Target, a response regulator from Dyella: MKTVLLVDDNRDVLEVTAFMLEDAGYEVVAAHSSEQALQVASVRPDIGVVVTDLNLKQGMSGIEMGKAMHDEGLKCPMIVMSGDCEPPWEELQSWMRYLPKPFDRKTLLAAITEHA

Starting design, a minibinder of 93 residues: PPRPRTLDEFERALLAAYPGYGERVEAAVAVARRVKERLDREAEHDAAVRAYGGSAWVDYLLDQVLRRGRADPALRESSIRRAERILARAEAQ

The predicted pose of the binder on its target:
């Protein structure tokens, strides 16, 4: 079973997304800020994929956070979610995949399966 | 069957997938309707609401509950309970 670190500062979206992932058989560790996510990543080397919102209200963006995790040794794939029409394509790293919002369950799970 | 597209369609599908839960299904969909209406109005003028996808997560929640109730009767209680908790928290916003 693969562990997903799920990062989103919107509590409703976070809980529904976690429900989707848990139902698909993933263990979900949730964080509502980049600071919390970095803290979790530092003590959970079993995280196999990170799914994060691009726009986190406090601290780093999801992309900046993912680069920091990668620099500290968490070398797993990442899915970056955003409702922005013009995402910062140039900032995406090779281990990151962009997922536009809104997305359904099938699209989210395909992104994780295909990327992992 | 095709995924429901409206709350009325979701309600009919959920009532069929959740025998014995009719009153709770109707109540949950009523809350979902109020939450969606609020979020849809907010999305018209609040970029933050649009950035996280507006009211789409409500549809995803109901679809997830529907999928679980169809898949296994043993999952019905936990699924509707989780939906009730999420929707109640969102409505209290």
């Amino acid at each position: 079973m693969k562990t997903v670190l799920l990062v989103d500062d919107n509590r409703d979206v976070l809980e529904v997304t976690a429900f989707m992932l848990e139902d698909a058989g993933y263990e979900v560790v949730a964080a509502h800020s980049s600071e919390q996510a970095l803290q979790v990543a530092s003590v959970r080397p079993d995280i196999g994929v990170v799914v994060t919102d691009l726009n986190l209200k406090q601290g780093m963006s999801g992309i900046e956070m993912g680069k920091a995790m990668h620099d500290e040794g968490l070398k797993c794939p990442m899915i970056v979610m955003s409702g922005d029409c013009e995402p910062p394509w140039e900032e995406l790293q090779s281990w990151m995949r962009y997922l536009p919002k809104p997305f359904d369950r099938k699209t989210l799970l395909a992104a994780i399966t295909e990327h992992a | 069957p095709p995924r429901p597209r409206t709350l009325d369609e979701f309600e009919r599908a959920l009532l069929a997938a959740y025998p014995g839960y009719g009153e709770r299904v109707e109540a949950a969909v009523a809350v979902a309707r109020r939450v969606k209406e609020r979020l849809d109005r907010e999305a018209e003028h609040d970029a933050a609401v649009r950035a996280y996808g507006g009211s789409a997560w409500v549809d995803y929640l109901l679809d997830q509950v529907l999928r679980r109730g169809r898949a296994d009767p043993a999952l019905r209680e936990s699924s509707i309970r989780r939906a009730e908790r999420i929707l109640a928290r969102a409505e209290a916003q």

The site centred on a target helix whose hydrophobic face, V13, V16, F19 and M20, was bordered by R11 and the acidic D12, E15, E22 and D23. Target N10, G83, D84 and the stretch from K101 to R105 completed it. The binder met this surface mainly with helix 4 (W57, Y60, L61, Q64, R67, R68) and helix 5 (R82, I86, R89).

None of these binders was made or assayed, and all structures and outcomes were computed. Each design was built from the best one so far, called the parent, and compared with it. All swaps were in the binder.

## Design 1: S79L+R89Y

In helix 5, S79 grazed target F19, while R89 formed a salt bridge with target E15 and lay against the like-charged target R11. With S79L+R89Y, binding was expected to fall far below the parent's. The variant could not be placed reliably on the target, so no contacts explained the drop and neither swap could be singled out.

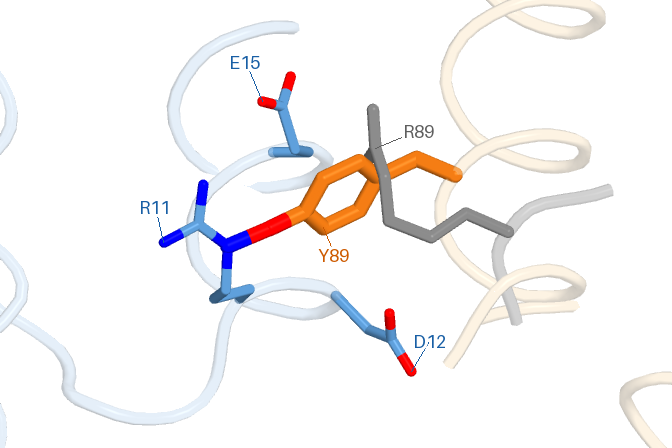
R89Y near target R11, D12 and E15, with the old side chain in gray, the new one in orange and target residues in blue. Only one of the repeated predictions is pictured each time, with dashes for its possible hydrogen bonds; the text counts only contacts that most of the models share.

## Design 2: A71R

A71, in helix 4, had no steady contact with the target. Versus the parent, A71R was predicted to be the stronger binder. The arginine formed a salt bridge with target D23, while binder Y60 lost its packing against target P102. The long, positive side chain probably helped by reaching an acidic edge that alanine could not. This design became the parent.

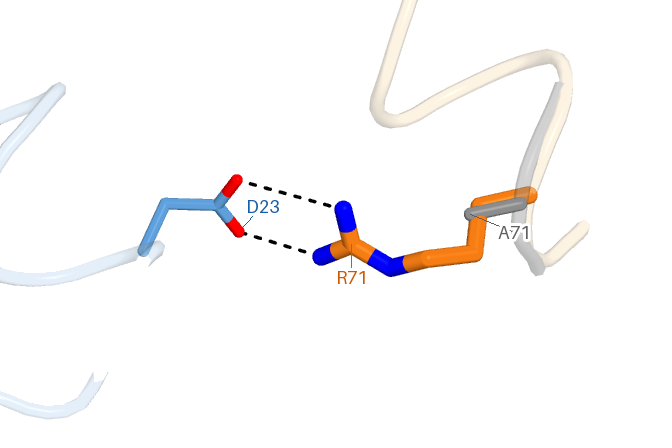
A71R beside target D23.

## Design 3: W57F+S79N

W57, in helix 4, rested on target D12, V13 and V16, and S79 lay at the fringe of target F19. The variant showed poorer predicted binding. F57 kept the same partners, and N79 remained marginal. Binder Y52 gained a backbone hydrogen bond to target K101, and binder Y60 came away from target D104. The smaller ring may have covered the valines less fully, though its effect was not isolated.

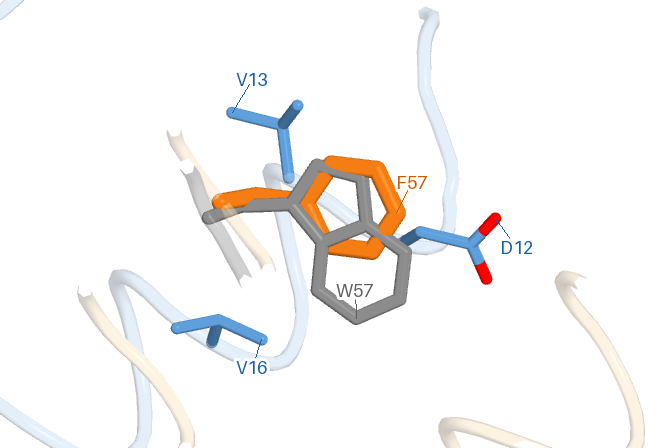
W57F with target D12, V13 and V16.

## Design 4: W57R

Here only W57 changed, giving up the ring that lay on target D12, V13 and V16. Set against the parent, its modelled binding was judged far worse, and no dependable pose emerged. Although arginine could in principle pair with the aspartate, the valines probably needed a broad nonpolar partner.

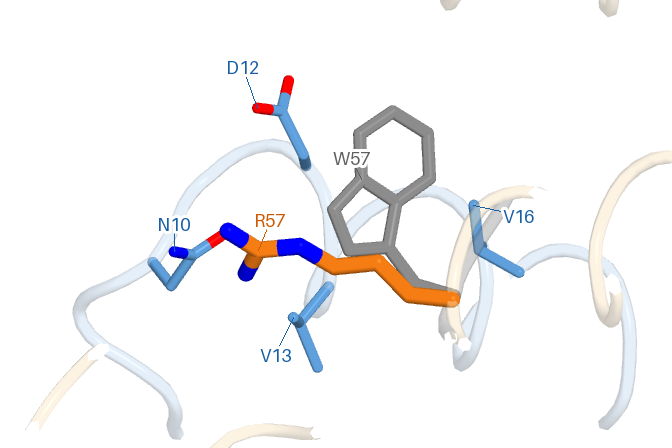
W57R laid onto the parent's pose, near target N10, D12, V13 and V16.

## Design 5: S79Y+R89H

Rings replaced S79, which skimmed target F19, and R89, which paired with target E15 near target R11. The prediction was a large regression from the parent. Y79 packed against target F19, and H89 traded the salt bridge for hydrogen bonds to target R11 and D12, also leaning on R11. Binder A56 and Y60 gained packing on target P102, while binder R71 came near the like-charged target R105. The added contacts did not explain the loss, though a bulky residue at 79 may have disturbed how the helices sat.

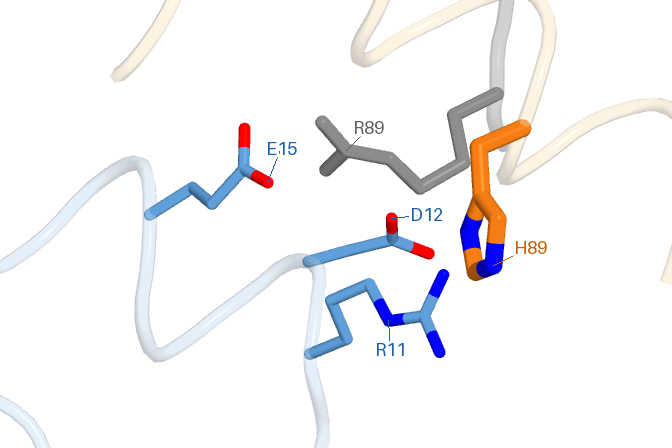
R89H among target R11, D12 and E15.

## Design 6: Y60D+Q64N

In helix 4, Y60 lay against target F103 and D104 and hydrogen-bonded to the F103 backbone. Q64 touched target F19, M20 and D23 and hydrogen-bonded to target D23 and R105. The swaps were predicted to leave the binder far less able to bind. No trustworthy complex was obtained. Aspartate may have been unwelcome near target D104, and asparagine may have been too short to preserve the glutamine's bonds.

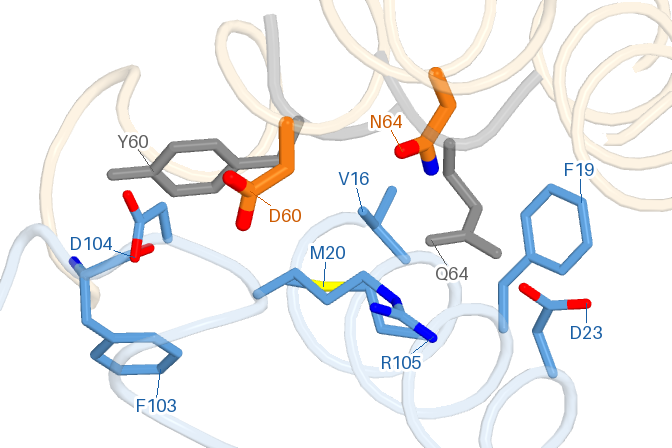
Y60D+Q64N laid onto the parent's pose, near target F19, M20, D23, F103, D104 and R105.

## Design 7: L61R+R89K

L61, in helix 4, sat on target V16 and F19, and R89 paired with target E15. With both swapped, binding was expected to decrease sharply. The binder's placement was uncertain. Since lysine preserved the charge at 89, the likelier cause was the new charge at 61, in the middle of the hydrophobic face.

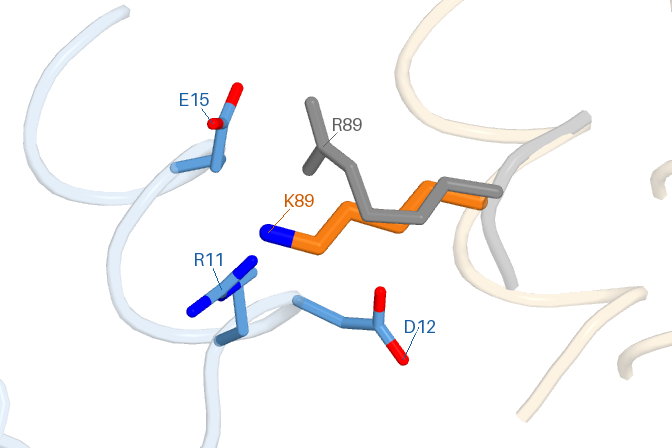
R89K laid onto the parent's pose, near target R11, D12 and E15.

## Design 8: Y52V+R89M

Y52, in helix 3, leaned on target N10, and R89 held its salt bridge to target E15. Versus the parent, this variant was modelled as much the weaker binder. V52 only brushed target N10 and K101, while M89 lay against target R11 and E15 without a charge pair. Nonpolar side chains may have suited these polar margins poorly, but the two effects could not be separated.

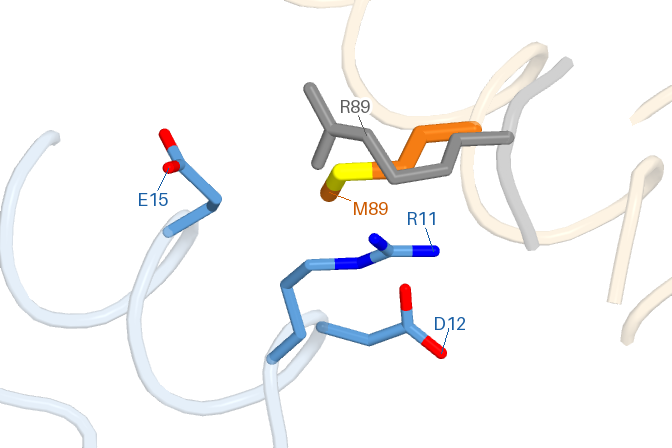
R89M with target R11, D12 and E15.

## Design 9: R68N+R82W

R68 in helix 4 and R82 in helix 5 both lay against target F19, forming salt bridges with target D23 and E22 respectively. The variant showed far poorer computed binding. N68 scarcely reached the target, while W82 packed against target V16 and F19 and hydrogen-bonded to target E15. Binder A51 gained a backbone hydrogen bond to target K101, but binder Y60, L61 and Q64 lost packing on target D104, F19 and M20 respectively. Losing both salt bridges and loosening helix 4 probably outweighed the gains.

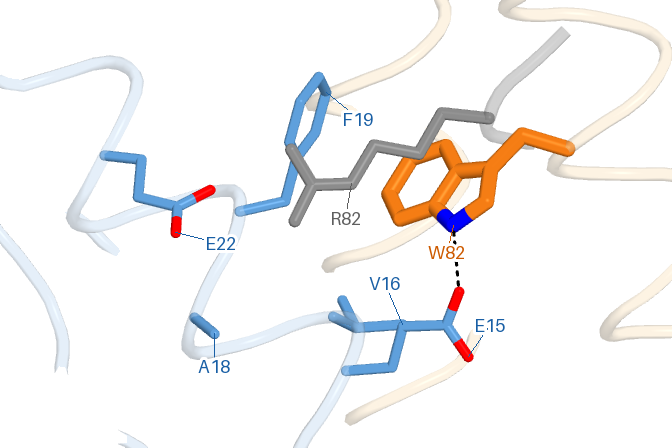
R82W among target E15, V16, A18, F19 and E22.

## Design 10: S79T+R82W

This design kept R68 and changed S79, at the edge of target F19, along with R82, the partner of target F19 and E22. Its predicted binding was judged far worse than the parent's. T79 made no lasting contact. W82 again settled on target V16 and F19, and binder L61 and Y60 again lost target F19 and D104 respectively. The repeated pattern suggested that tryptophan both gave up a useful salt bridge and competed with L61.

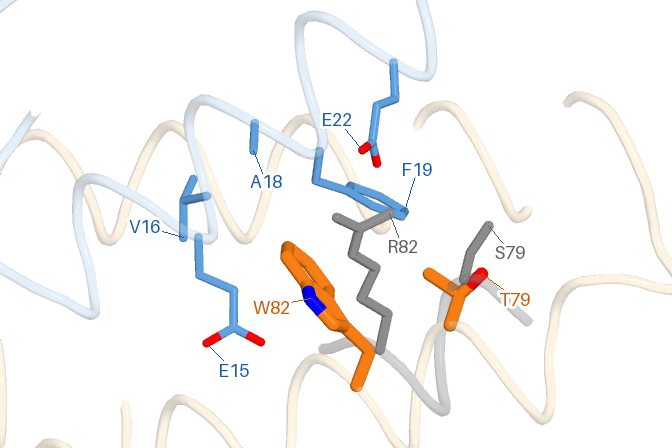
S79T+R82W near target E15, V16, A18, F19 and E22.

## Design 11: Y52S+Y60N

Small polar residues replaced Y52, which rested on target N10, and Y60, which touched target F103 and D104 and bonded to the F103 backbone. The prediction was a large improvement on the parent. S52 hydrogen-bonded to target N10, and N60 kept the bond to the target F103 backbone while packing against target M20. The shorter side chains may have allowed a closer fit while satisfying polar groups, though neither swap could be credited alone. This design became the parent, with A71R retained.

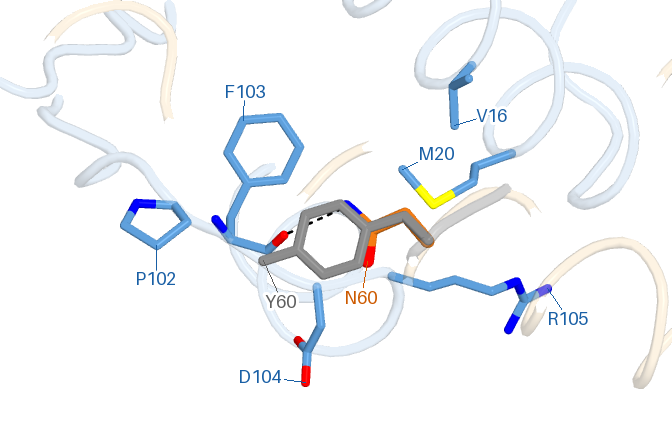
Y60N with target V16, M20, P102, F103, D104 and R105.

## Design 12: N60D

N60 touched target M20 and hydrogen-bonded to the backbone of target F103. N60D was expected to leave the binder less able to bind. D60 kept the packing but lost the hydrogen bond, and binder R71 came close to target R105. Aspartate has nearly the shape of asparagine but lacks its hydrogen-bond donor, which probably mattered here, as may its negative charge near target D104.

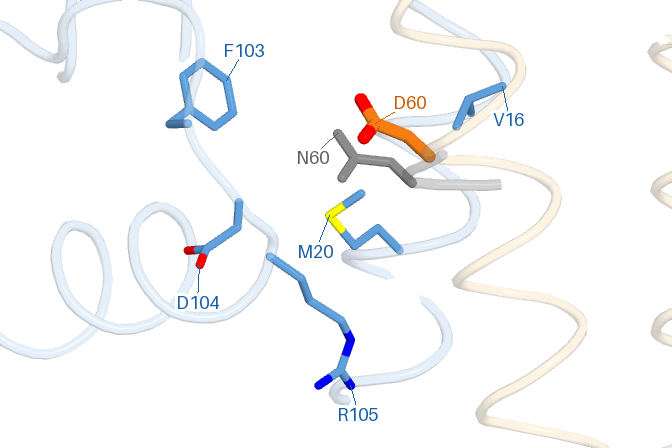
N60D near target M20, F103, D104 and R105.

## Design 13: R89H

R89, which lay on target R11 and paired with target E15, was now swapped alone. With R89H, binding was expected to stay about level, and the parent was kept. H89 still touched target R11 and made a hydrogen bond to target D12. That bond, with less repulsion from R11, may have offset the lost salt bridge. This pointed to S79Y as the trouble in design 5, although the parent there was different.

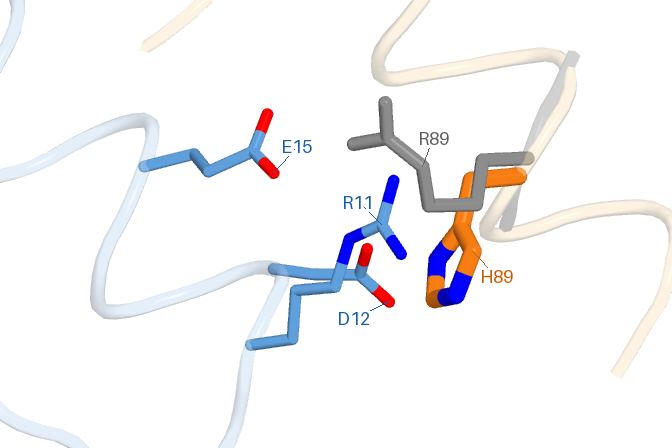
R89H beside target R11, D12 and E15.

## Design 14: R3Q

R3, in a loop near the binder's N terminus, made only glancing contact with target D104 and R105 in this parent. R3Q was predicted to be about as good a binder and was not carried forward. Q3 had no persistent contact, and binder R89 lost its packing on target R11. Position 3 apparently contributed little, as its starting salt bridge to target D104 was already absent.

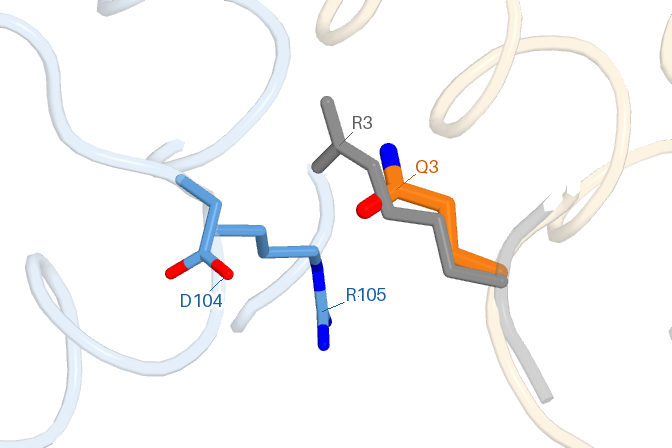
R3Q near target D104 and R105.

## Design 15: A51G

A51, in helix 3, lightly touched target G83, D84 and K101. A51G showed essentially unchanged predicted binding, and the parent stayed. G51 still grazed target G83 and K101, so the methyl group probably did little. Binder S52 lost its hydrogen bond to target N10, suggesting that this bond was dispensable too.

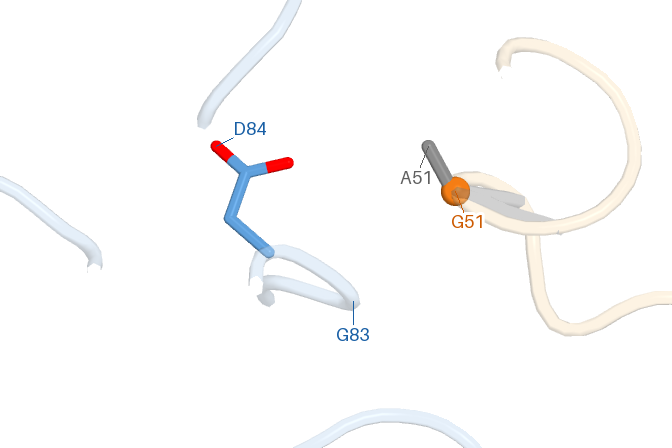
A51G beside target G83 and D84.

## Design 16: S52Y+I86K

S52 hydrogen-bonded to target N10, and I86, in helix 5, packed against target E15 and V16. Against the parent, the variant's computed binding was judged far worse. It had no well-defined bound position. Lysine may have brought a charge too close to target V16, and the restored tyrosine may have added crowding, although earlier parents had docked with Y52.

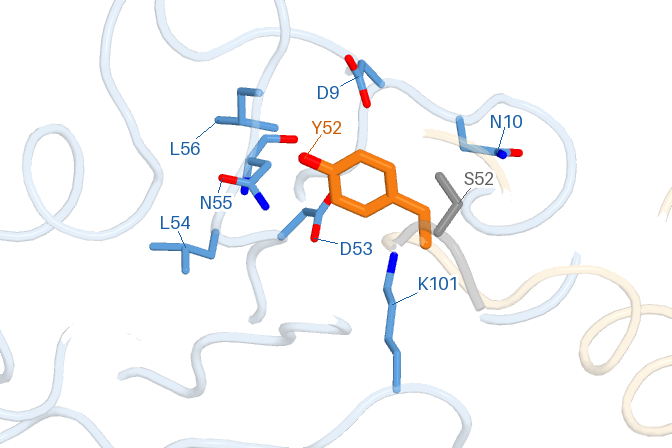
S52Y laid onto the parent's pose, near target D9, N10, D53, N55 and K101.

## Design 17: R89F

A nonpolar ring replaced R89, the neighbour of target R11 and salt-bridge partner of target E15. The prediction was a large regression from the parent. F89 left both residues and packed against target V16 in an altered pose. Unlike histidine, phenylalanine offered no hydrogen bond in place of the salt bridge, which probably made it a poor match for this charged edge.

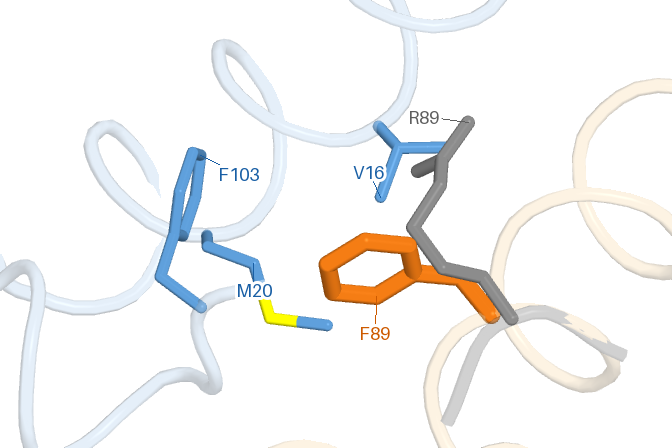
R89F with target V16, M20 and F103, the parent laid onto the variant's pose.

## Design 18: A51G+R71A

A51 skimmed target G83, D84 and K101, and R71 formed a salt bridge with target D23. The swaps were predicted to leave the binder about as able to bind, and neither was adopted. G51 made a backbone-to-backbone hydrogen bond with target G83, A71 had no steady contact, and binder S52 lost its bond to target N10. The backbone bond may have compensated for the salt bridge, or R71 may have mattered less here than in design 2.

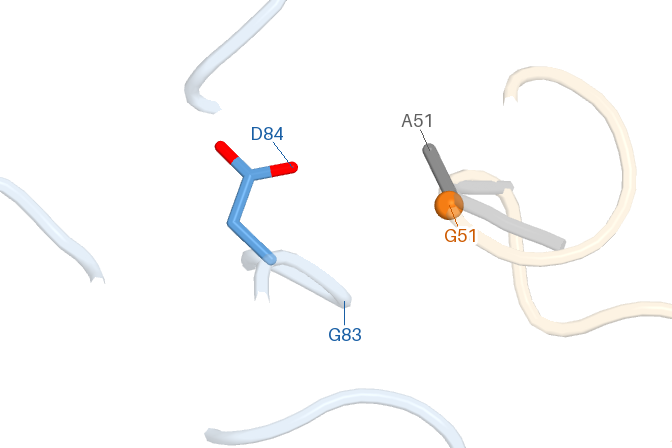
A51G with target G83 and D84.

## Design 19: R3A+L61E

R3 was only loosely near target D104 and R105, whereas L61 sat on target V16 and F19. With R3A+L61E, binding was expected to decrease greatly. No reliable pose was found. Given the tolerance of R3Q, glutamate was the likelier cause, placing a negative charge on a hydrophobic patch bordered by acids.

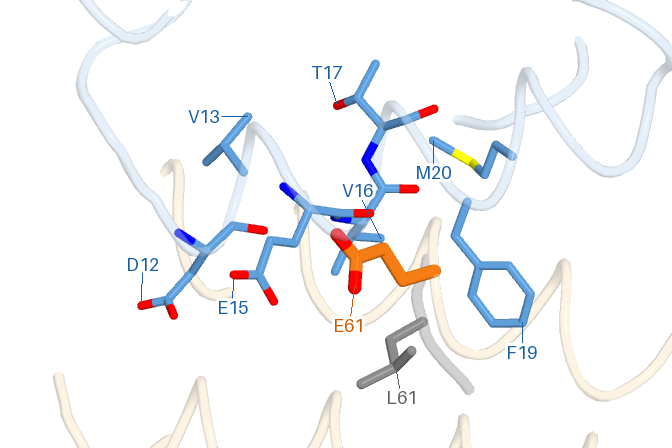
L61E laid onto the parent's pose, near target D12, E15, V16, F19 and M20.

## The final design

The best overall was design 11, which differed from the start by Y52S+Y60N+A71R. Its interface was modelled with confidence, and its predicted binding was far better than the start's.

Final sequence: PPRPRTLDEFERALLAAYPGYGERVEAAVAVARRVKERLDREAEHDAAVRASGGSAWVDNLLDQVLRRGRRDPALRESSIRRAERILARAEAQ

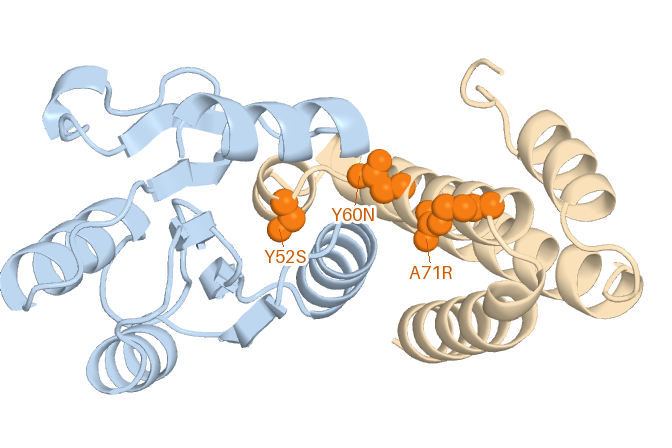
The whole final complex, with the target in pale blue, the binder in pale orange and the side chains that differ from the start as orange spheres.

## What the target wanted

The predictions favored nonpolar cover for target V13, V16 and F19, supplied by a large aromatic at binder position 57 and aliphatic side chains at 61 and 86. Every design that put a charge at one of these positions fared far worse, though only W57R was tried alone.

Around that core, they favored polar and positive partners for the target's acids: binder Q64, R68 and R71 at target D23, and binder R82 at target E22. Support for 64, 68 and 82 came only from paired swaps, and the benefit of R71 depended on context. Binder position 89 did about equally well with arginine at target E15 or histidine at target D12. Toward the target's loops, the preferred combination was small and polar, with serine at binder 52 and asparagine at 60, the latter bonding to the target F103 backbone. Binder positions 3 and 51 tolerated the single swaps tried.

Besides charges in the core, the predictions argued against aspartate at binder 60 and phenylalanine at 89 and, less directly, against tryptophan at 82 and bulky side chains at 79.